# Nanobody variants against a Bacteroidota polyketide cyclase/dehydrase

Target, polyketide cyclase/dehydrase from Bacteroidota: MTINQEAPVIQSKEIVINATPEKVWQILTNIDGWSEWNERIQQSSLKGGLKVGNIFTWKTNGSKIKSKIHTTIPNKMLGWEGKTFGARAIHNWFLQPTENGTKVSVEESMEGWIINLIKKKMNLKLADDMTHWLEKLKAEIEKSNTTNNTIDVVT

Starting nanobody (VHH), numbered sequentially along the chain: EVQLVESGGGVVQPGGSLRLSCAASGFRVSDYLMSWVRQAPGKGPEWVSSIVDEGGKILYADSVKGRFTISRDNSKNTLYLQMNSLRPEDTALYYCARDNFTSQGVTFGVSSQGTLVTVSS

A model of the two together, with the target as the first chain:
């Protein structure tokens, strides 16, 4: 499922993470663990495993929401969709190997009558949330990379 | 504690008027998108009107446009719905709601319990 390119709110961000796609996938798809490294997410939970059609719940900005997994392609793509009052979102993650690690891309579209009402504010919020999510994912994955290398350099 | 408390419902004849009030505590109504929602007997929720925090933009459902007026008084932290030219099809439980922005849209994280408006002869 691809994002709606004609939606009133669309955001796309990317970052390079110094780790393999497999490591990135392991951390990204551990939905139950999201709140351990991203403080803007509380109470994230997936029951029934990472399967198309399964629903996970999570709390963001004080609100509990539900999302339905629409795509899992191991080490390559995780996608979900969600609905709120008067709104629908499609949220996709893509992992691409690079020479120095993994390029992690995230994109989302939001549409619906309430989104048309508040599109400027929602565009800004989505961009900020995506940037934060990418930075926290990178930090969580890379936090162990420097320990041994830092010691070797000092000595 | 975050709360919304509404008042002003009642029984009125067709063509009559009512003013609903929704007093907020624990947050400022000027900082949020505030909405009125109604639920007629045997039907699902229907959005009526919203007033947004930026620029005070106001929207109405087509079914109420020209007859209802949403407003807020920031000094009293209160949302209002002036309902004029009421019709029997406006009979519903009316409640106010504060939105909450999320990563996939908007939820109504806080709502009032509702006040009944009955329009009948």
């Amino acid at each position: 499922m691809t994002i709606n390119q004609e939606a009133p709110v669309i955001q796309s961000k990317e970052i390079v993470i110094n780790a393999t796609p497999e490591k990135v996938w392991q951390i990204l798809t551990n939905i139950d663990g999201w709140s351990e490294w991203n403080e803007r997410i509380q109470q994230s939970s997936l029951k029934g495993g990472l399967k198309v059609g399964n629903i996970f719940t999570w709390k963001t900005n004080g609100s509990k929401i539900k999302s339905k997994i629409h795509t899992t392609i191991p080490n390559k793509m995780l996608g979900w969709e969600g609905k709120t009052f008067g709104a629908r979102a499609i949220h996709n993650w893509f992992l691409q190997p690079t020479e120095n690690g993994t390029k992690v891309s995230v994109e989302e579209s939001m549409e619906g009558w309430i989104i048309n009402l508040i599109k400027k504010k929602m565009n800004l919020k989505l961009a900020d949330d995506m940037t934060h999510w990418l930075e926290k994912l990178k930090a969580e994955i890379e936090k162990s990379n420097t320990t041994n290398n830092t010691i070797d350099v000092v000595t | 504690e975050v709360q919304l408390v509404e008042s002003g419902g009642g029984v009125v004849q067709p063509g009559g008027s009512l003013r609903l009030s929704c007093a907020a505590s624990g947050f400022r109504v000027s900082d949020y998108l505030m909405s009125w929602v109604r639920q007629a007997p045997g039907k699902g929720p229907e959005w009526v009107s919203s007033i947004v925090d930026e620029g005070g933009k106001i929207l109405y459902a087509d079914s109420v446009k020209g007859r209802f007026t949403i407003s807020r008084d920031n000094s009293k932290n209160t949302l209002y719905l002036q309902m004029n030219s009421l019709r029997p099809e406006d009979t519903a439980l009316y409640y106010c709601a504060r939105d909450n922005f999320t990563s996939q849209g908007v939820t109504f994280g806080v709502s009032s319990q509702g006040t009944l408006v009955t329009v009948s002869s």

All structures and binding outcomes described here are computed predictions, not measurements.

## The binder's CDR3 loop and position 52

What does G105A do to the starting nanobody?

Prediction: Modelled binding is about the same, so the starting design remains the parent sequence. Binder G105 only grazes target T84, A87, M110 and M122. Alanine rests against target I65 and T84, which suggests room for a methyl group but little reward for it.

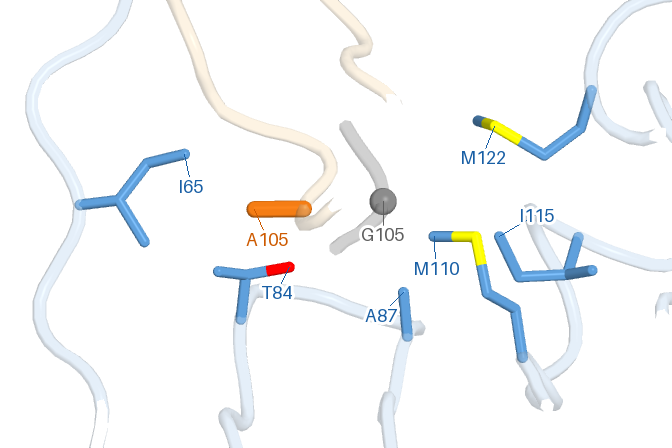
G105A near target I65, T84 and M110, with the old side chain gray, the new one orange and target residues blue. Each close-up shows one of several predicted models, with close polar atoms joined by dashes; the text counts only contacts that most of the models share.

How does T102D + T107L compare with the parent sequence?

Prediction: The variant is inferior by the score and is set aside. In the parent sequence, binder T102 lies against target I65, and binder T107 hydrogen-bonds to target S63. The variant cannot be placed reliably, so its contacts are unknown. A charge beside isoleucine or the loss of a bonding hydroxyl could each be responsible.

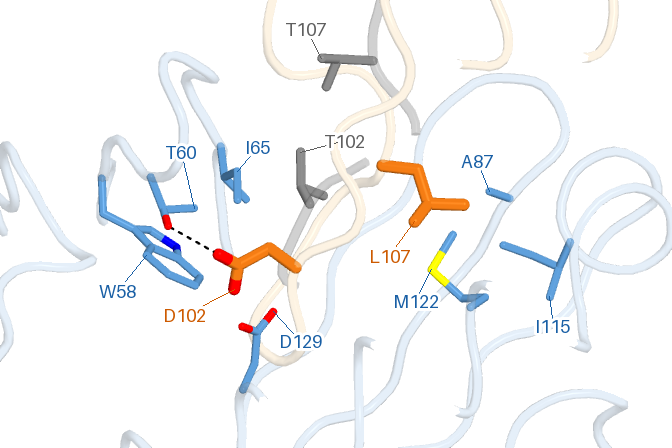
T102D + T107L, shown with target residues including W58, T60 and I65.

What follows from V52S + F101L?

Prediction: The modelled interaction gets much stronger, and this variant becomes the parent sequence. Binder residue 52 touches target L117 as either valine or serine. Like phenylalanine, binder L101 bonds through its backbone to target N61 and lies along target K121, M122 and K125, but it no longer reaches target I118. Binder L33 and E54 now meet that isoleucine, and E54 bonds to the backbone of target K119. Smaller side chains may let the loops settle against the helix, though neither mutation can be credited alone.

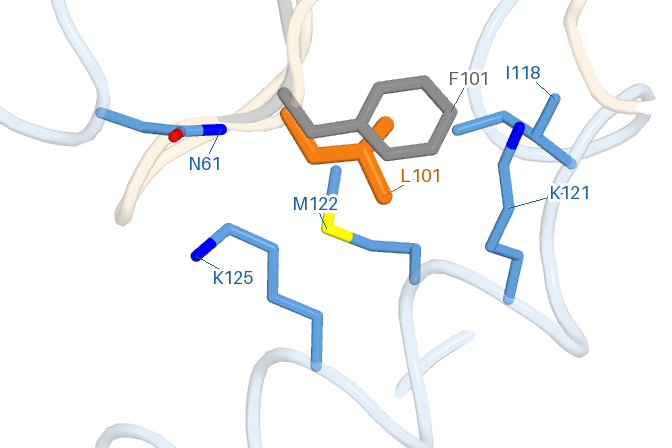
F101L beside target N61, I118, K121, M122 and K125.

What is the effect of G105H?

Prediction: Computed binding is much weaker, so glycine stays. Where glycine made only glancing contact, histidine presses against target I65, G82, K83 and T84. Neighbouring contacts rearrange, and binder Q104 loses its hydrogen bond to the backbone of target K66. The ring probably displaces the loop to make room for itself.

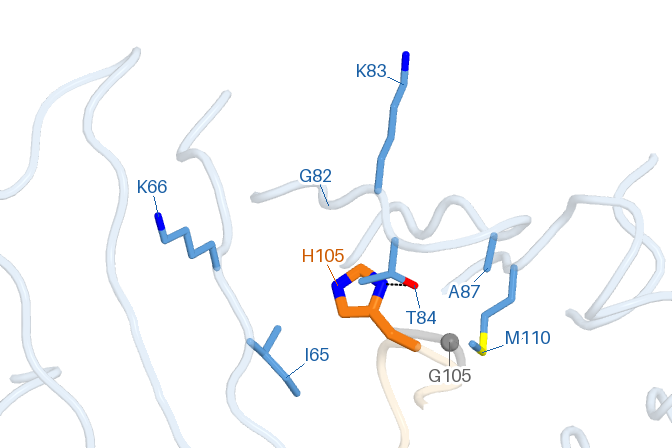
G105H with target residues including I65, G82, K83 and T84.

## Outer positions in CDR2 and CDR1

How does G55D fare?

Prediction: G55D is predicted to boost binding and joins the parent sequence. Neither glycine nor aspartate holds a lasting contact with the target here, so the contacts do not explain the gain.

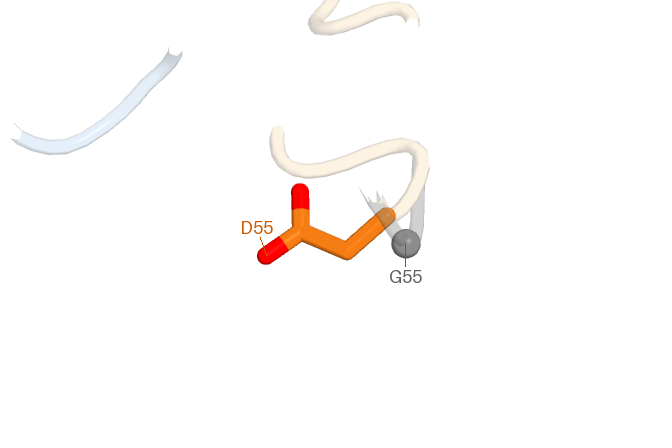
G55D, with no target residue close enough to draw.

What happens with R28T?

Prediction: The variant is level with the parent sequence by the score, and binder R28 is retained. Neither residue engages the target consistently, which fits the indifference to losing a long, positive side chain.

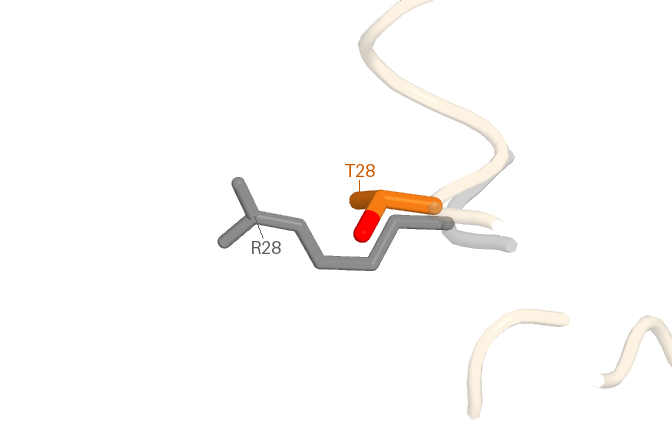
R28T, with no target residue within drawing range.

## CDR3 along the target's strands and N61 loop

What does N100Y do to the interaction?

Prediction: The modelled interaction gets weaker, and the mutation is dropped. Binder N100 hydrogen-bonds to target N61 and S63, as well as to the N61 backbone. Tyrosine lies across target N61, G62 and S63 but keeps only the bond to the backbone. Broader contact seems a poor exchange for a compact amide that both donates and accepts hydrogen bonds.

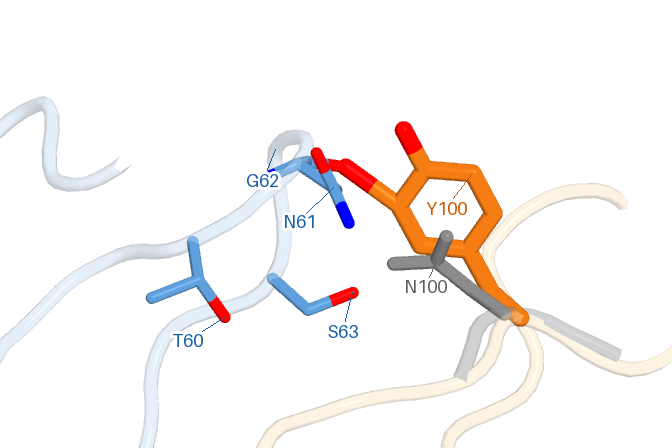
N100Y next to target T60, N61, G62 and S63.

Where does T107S rank?

Prediction: Expected binding is essentially unchanged, and the parent sequence keeps threonine. Serine preserves the hydrogen bond to target S63 while giving up the packing against it. A few other contacts fade, including that of binder L59 with target W113. The hydroxyl may therefore matter more here than the methyl group.

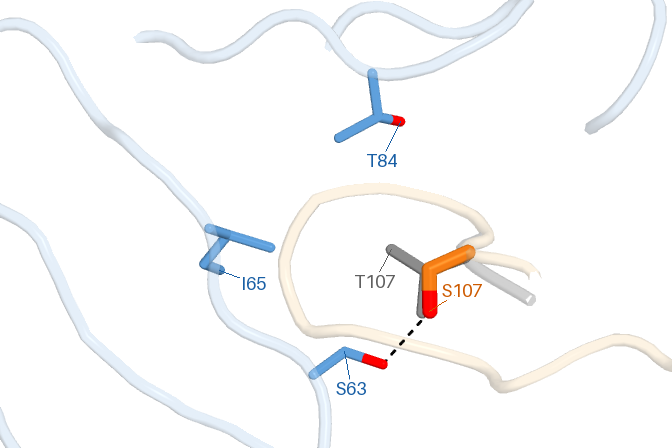
T107S alongside target S63, I65 and T84.

How does the design respond to Q104S?

Prediction: Modelled binding holds about steady, and the mutation is not adopted. Binder Q104 touches target I65 and G82 and hydrogen-bonds to target S67 and the K66 backbone. Of these, the shorter serine keeps only G82. Both residues bond to target T84 through their own backbone, and binder F108 gains contact with target I114. Glutamine's long reach appears dispensable.

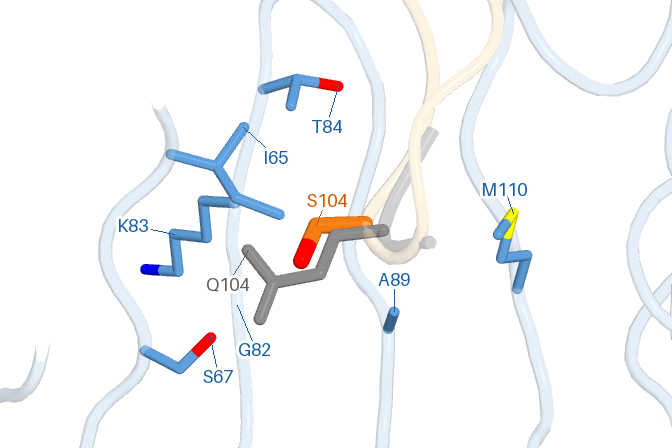
Q104S among target residues including I65, S67, G82 and T84.

## The surface around target F85 and I114

What comes of L33P + F108V?

Prediction: The pair is far inferior by the score and is discarded. Binder L33 spans target I114, L117 and I118, whereas proline reaches only I118. Binder V108 still touches target F85, but with a smaller side chain than phenylalanine. The salt bridge from binder D99 to target K121 also disappears. Thinner hydrophobic coverage is a plausible cause, though the effects of the two mutations cannot be separated.

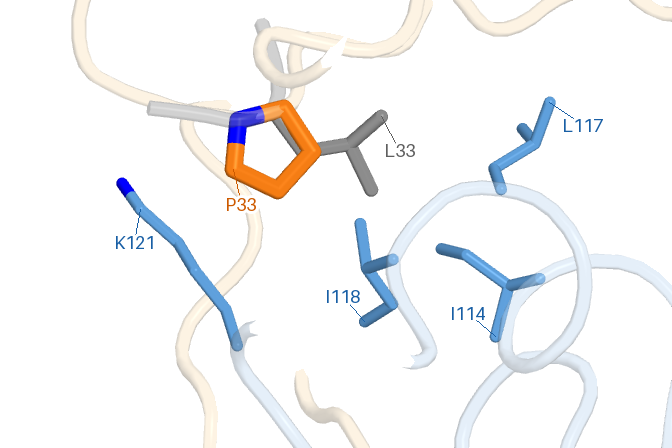
L33P facing target I114, L117, I118 and K121.

What about F108E on its own?

Prediction: F108E is predicted to diminish binding sharply, so phenylalanine stays. In the parent sequence, binder F108 rests against target F85, one aromatic ring meeting another. No dependable bound arrangement emerges for the variant. A carboxylate would probably be costly to strip of water against this nonpolar surface.

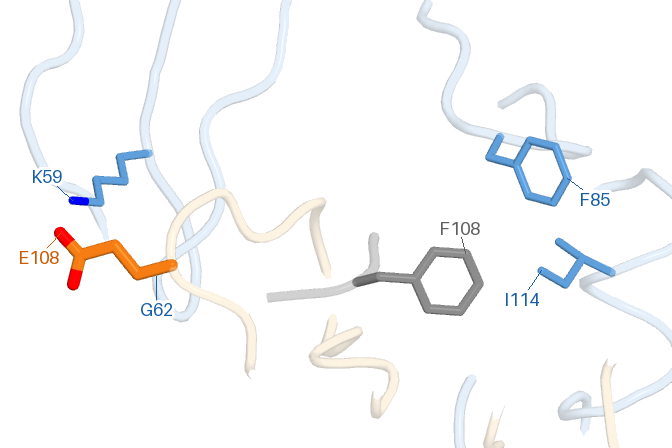
F108E laid onto the parent sequence's pose, with target K59, G62, F85 and I114.

## CDR2 beside the target's L117 to K121 stretch

How does E54V affect the design?

Prediction: Computed binding is far weaker, and glutamate is kept. Binder E54 lies against target I118 and K120 and hydrogen-bonds to the backbone of target K119, K120 and K121. Valine makes no persistent contact. The carboxylate likely anchors the loop by accepting bonds from exposed backbone NH groups, which a hydrocarbon side chain cannot do.

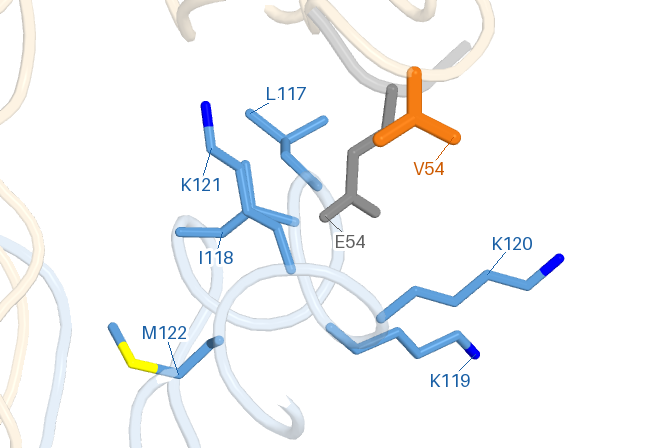
E54V beside target residues L117 through M122.

What is the result of S52T?

Prediction: The variant is inferior by the score, so serine remains. In the current parent sequence, binder S52 touches target L117 and hydrogen-bonds to its backbone. Threonine keeps the touch but loses the bond, and binder E54 loses its bonds to the backbone of target K119 and K120. A branched side chain may turn the hydroxyl away and nudge the loop.

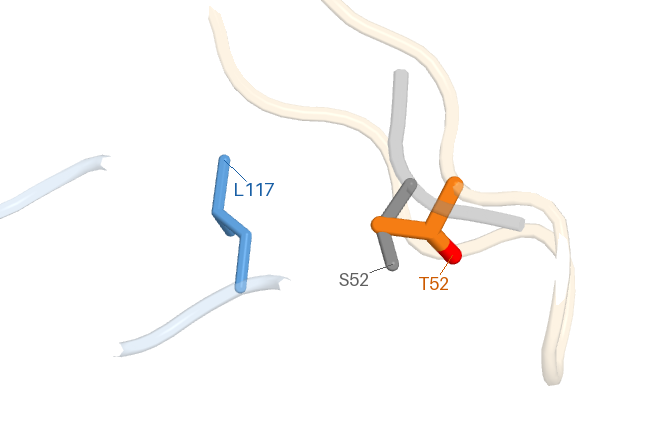
S52T next to target L117.

What does D53P change?

Prediction: The modelled interaction gets stronger, and D53P enters the parent sequence. Binder D53 forms a salt bridge with target K121, while proline sits against target I118 instead. Target K121 gains a hydrogen bond from the backbone of binder D31, and binder E54 adds contact with target K119, although binder L33 and V106 leave target I118. Proline's nonpolar ring may suit the isoleucine, and its rigidity may steady the loop.

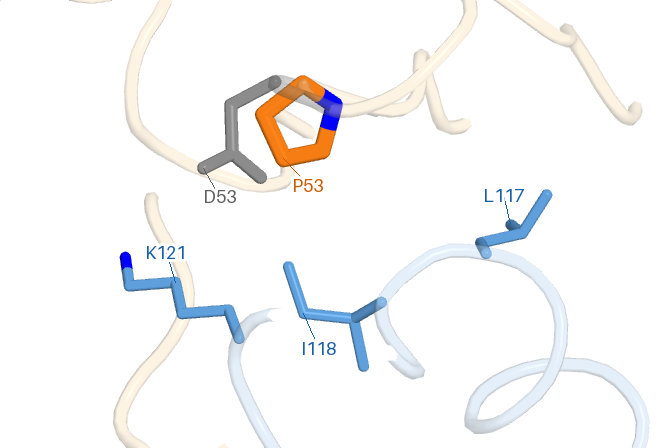
D53P with target L117, I118 and K121.

## CDR3 at target N61 and T84

How does N100D compare?

Prediction: Expected binding is much weaker, and asparagine is retained. The hydrogen bonds from binder N100 to target N61 and S63 vanish, leaving aspartate just brushing S63. The two side chains are nearly the same size, but aspartate is charged and cannot donate hydrogen bonds. Together with N100Y, this points to a need for the amide itself.

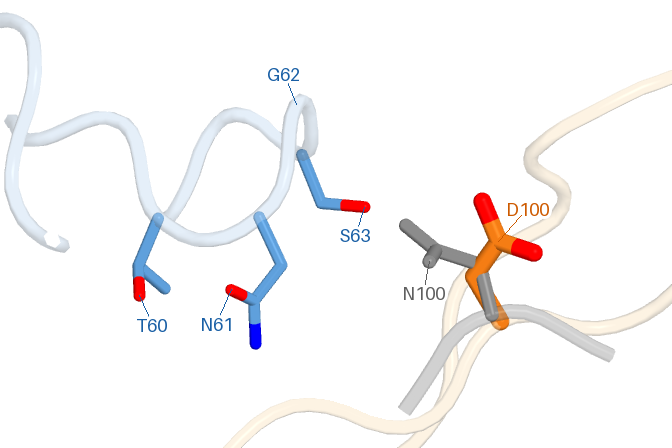
N100D near target T60, N61, G62 and S63.

What happens with G105L?

Prediction: G105L is predicted to diminish binding greatly and is not kept. Glycine skims target T84, A87, M110, I115 and M122, but leucine settles against T84 alone. Binder S103 loses its contacts with target W58 and T60, and binder Q104 its bond to the backbone of target K66. Since alanine is tolerated while histidine and leucine are not, size is the likely limit.

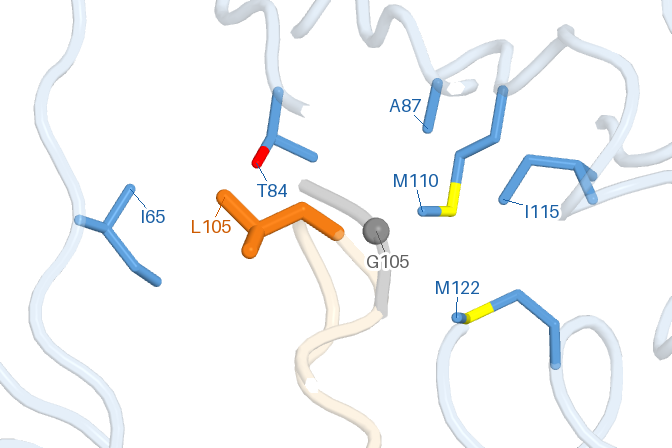
G105L amid target I65, T84, A87, M110, I115 and M122.

## The interface as a whole

The best design overall carries V52S + D53P + G55D + F101L. Its predicted binding is far stronger than that of the starting nanobody, and its interface is modelled with confidence.

Final sequence: EVQLVESGGGVVQPGGSLRLSCAASGFRVSDYLMSWVRQAPGKGPEWVSSISPEDGKILYADSVKGRFTISRDNSKNTLYLQMNSLRPEDTALYYCARDNLTSQGVTFGVSSQGTLVTVSS

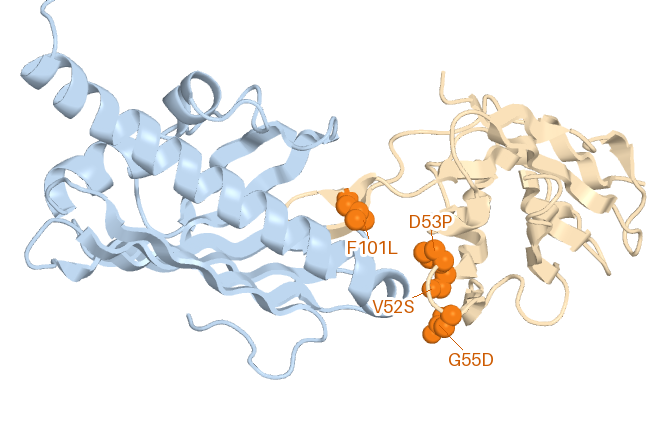
The whole final complex, with the target pale blue, the binder pale orange and side chains that differ from the start as orange spheres.

Along the target's helical stretch from L117 to K125, the predictions favor glutamate at binder position 54 to bond with the backbone, serine over threonine at 52, and proline over aspartate at 53. Leucine fits at binder position 101, though its benefit is seen only together with V52S. Aspartate is preferred to glycine at 55, without a contact to explain it.

Against target F85, I114 and L117, they favor substantial hydrophobic side chains, as in binder F108 and L33, with the evidence for L33 coming only from a paired mutation. At target N61 and S63, they favor asparagine at binder position 100 and accept either serine or threonine at 107. Binder position 105 is best kept to glycine or alanine, while 28 and 104 tolerate the smaller polar residues tried.

The changes to avoid, by these predictions, are bulk at binder position 105, a negative charge at 100 or 108, tyrosine at 100, valine at 54, and the pairs T102D + T107L and L33P + F108V.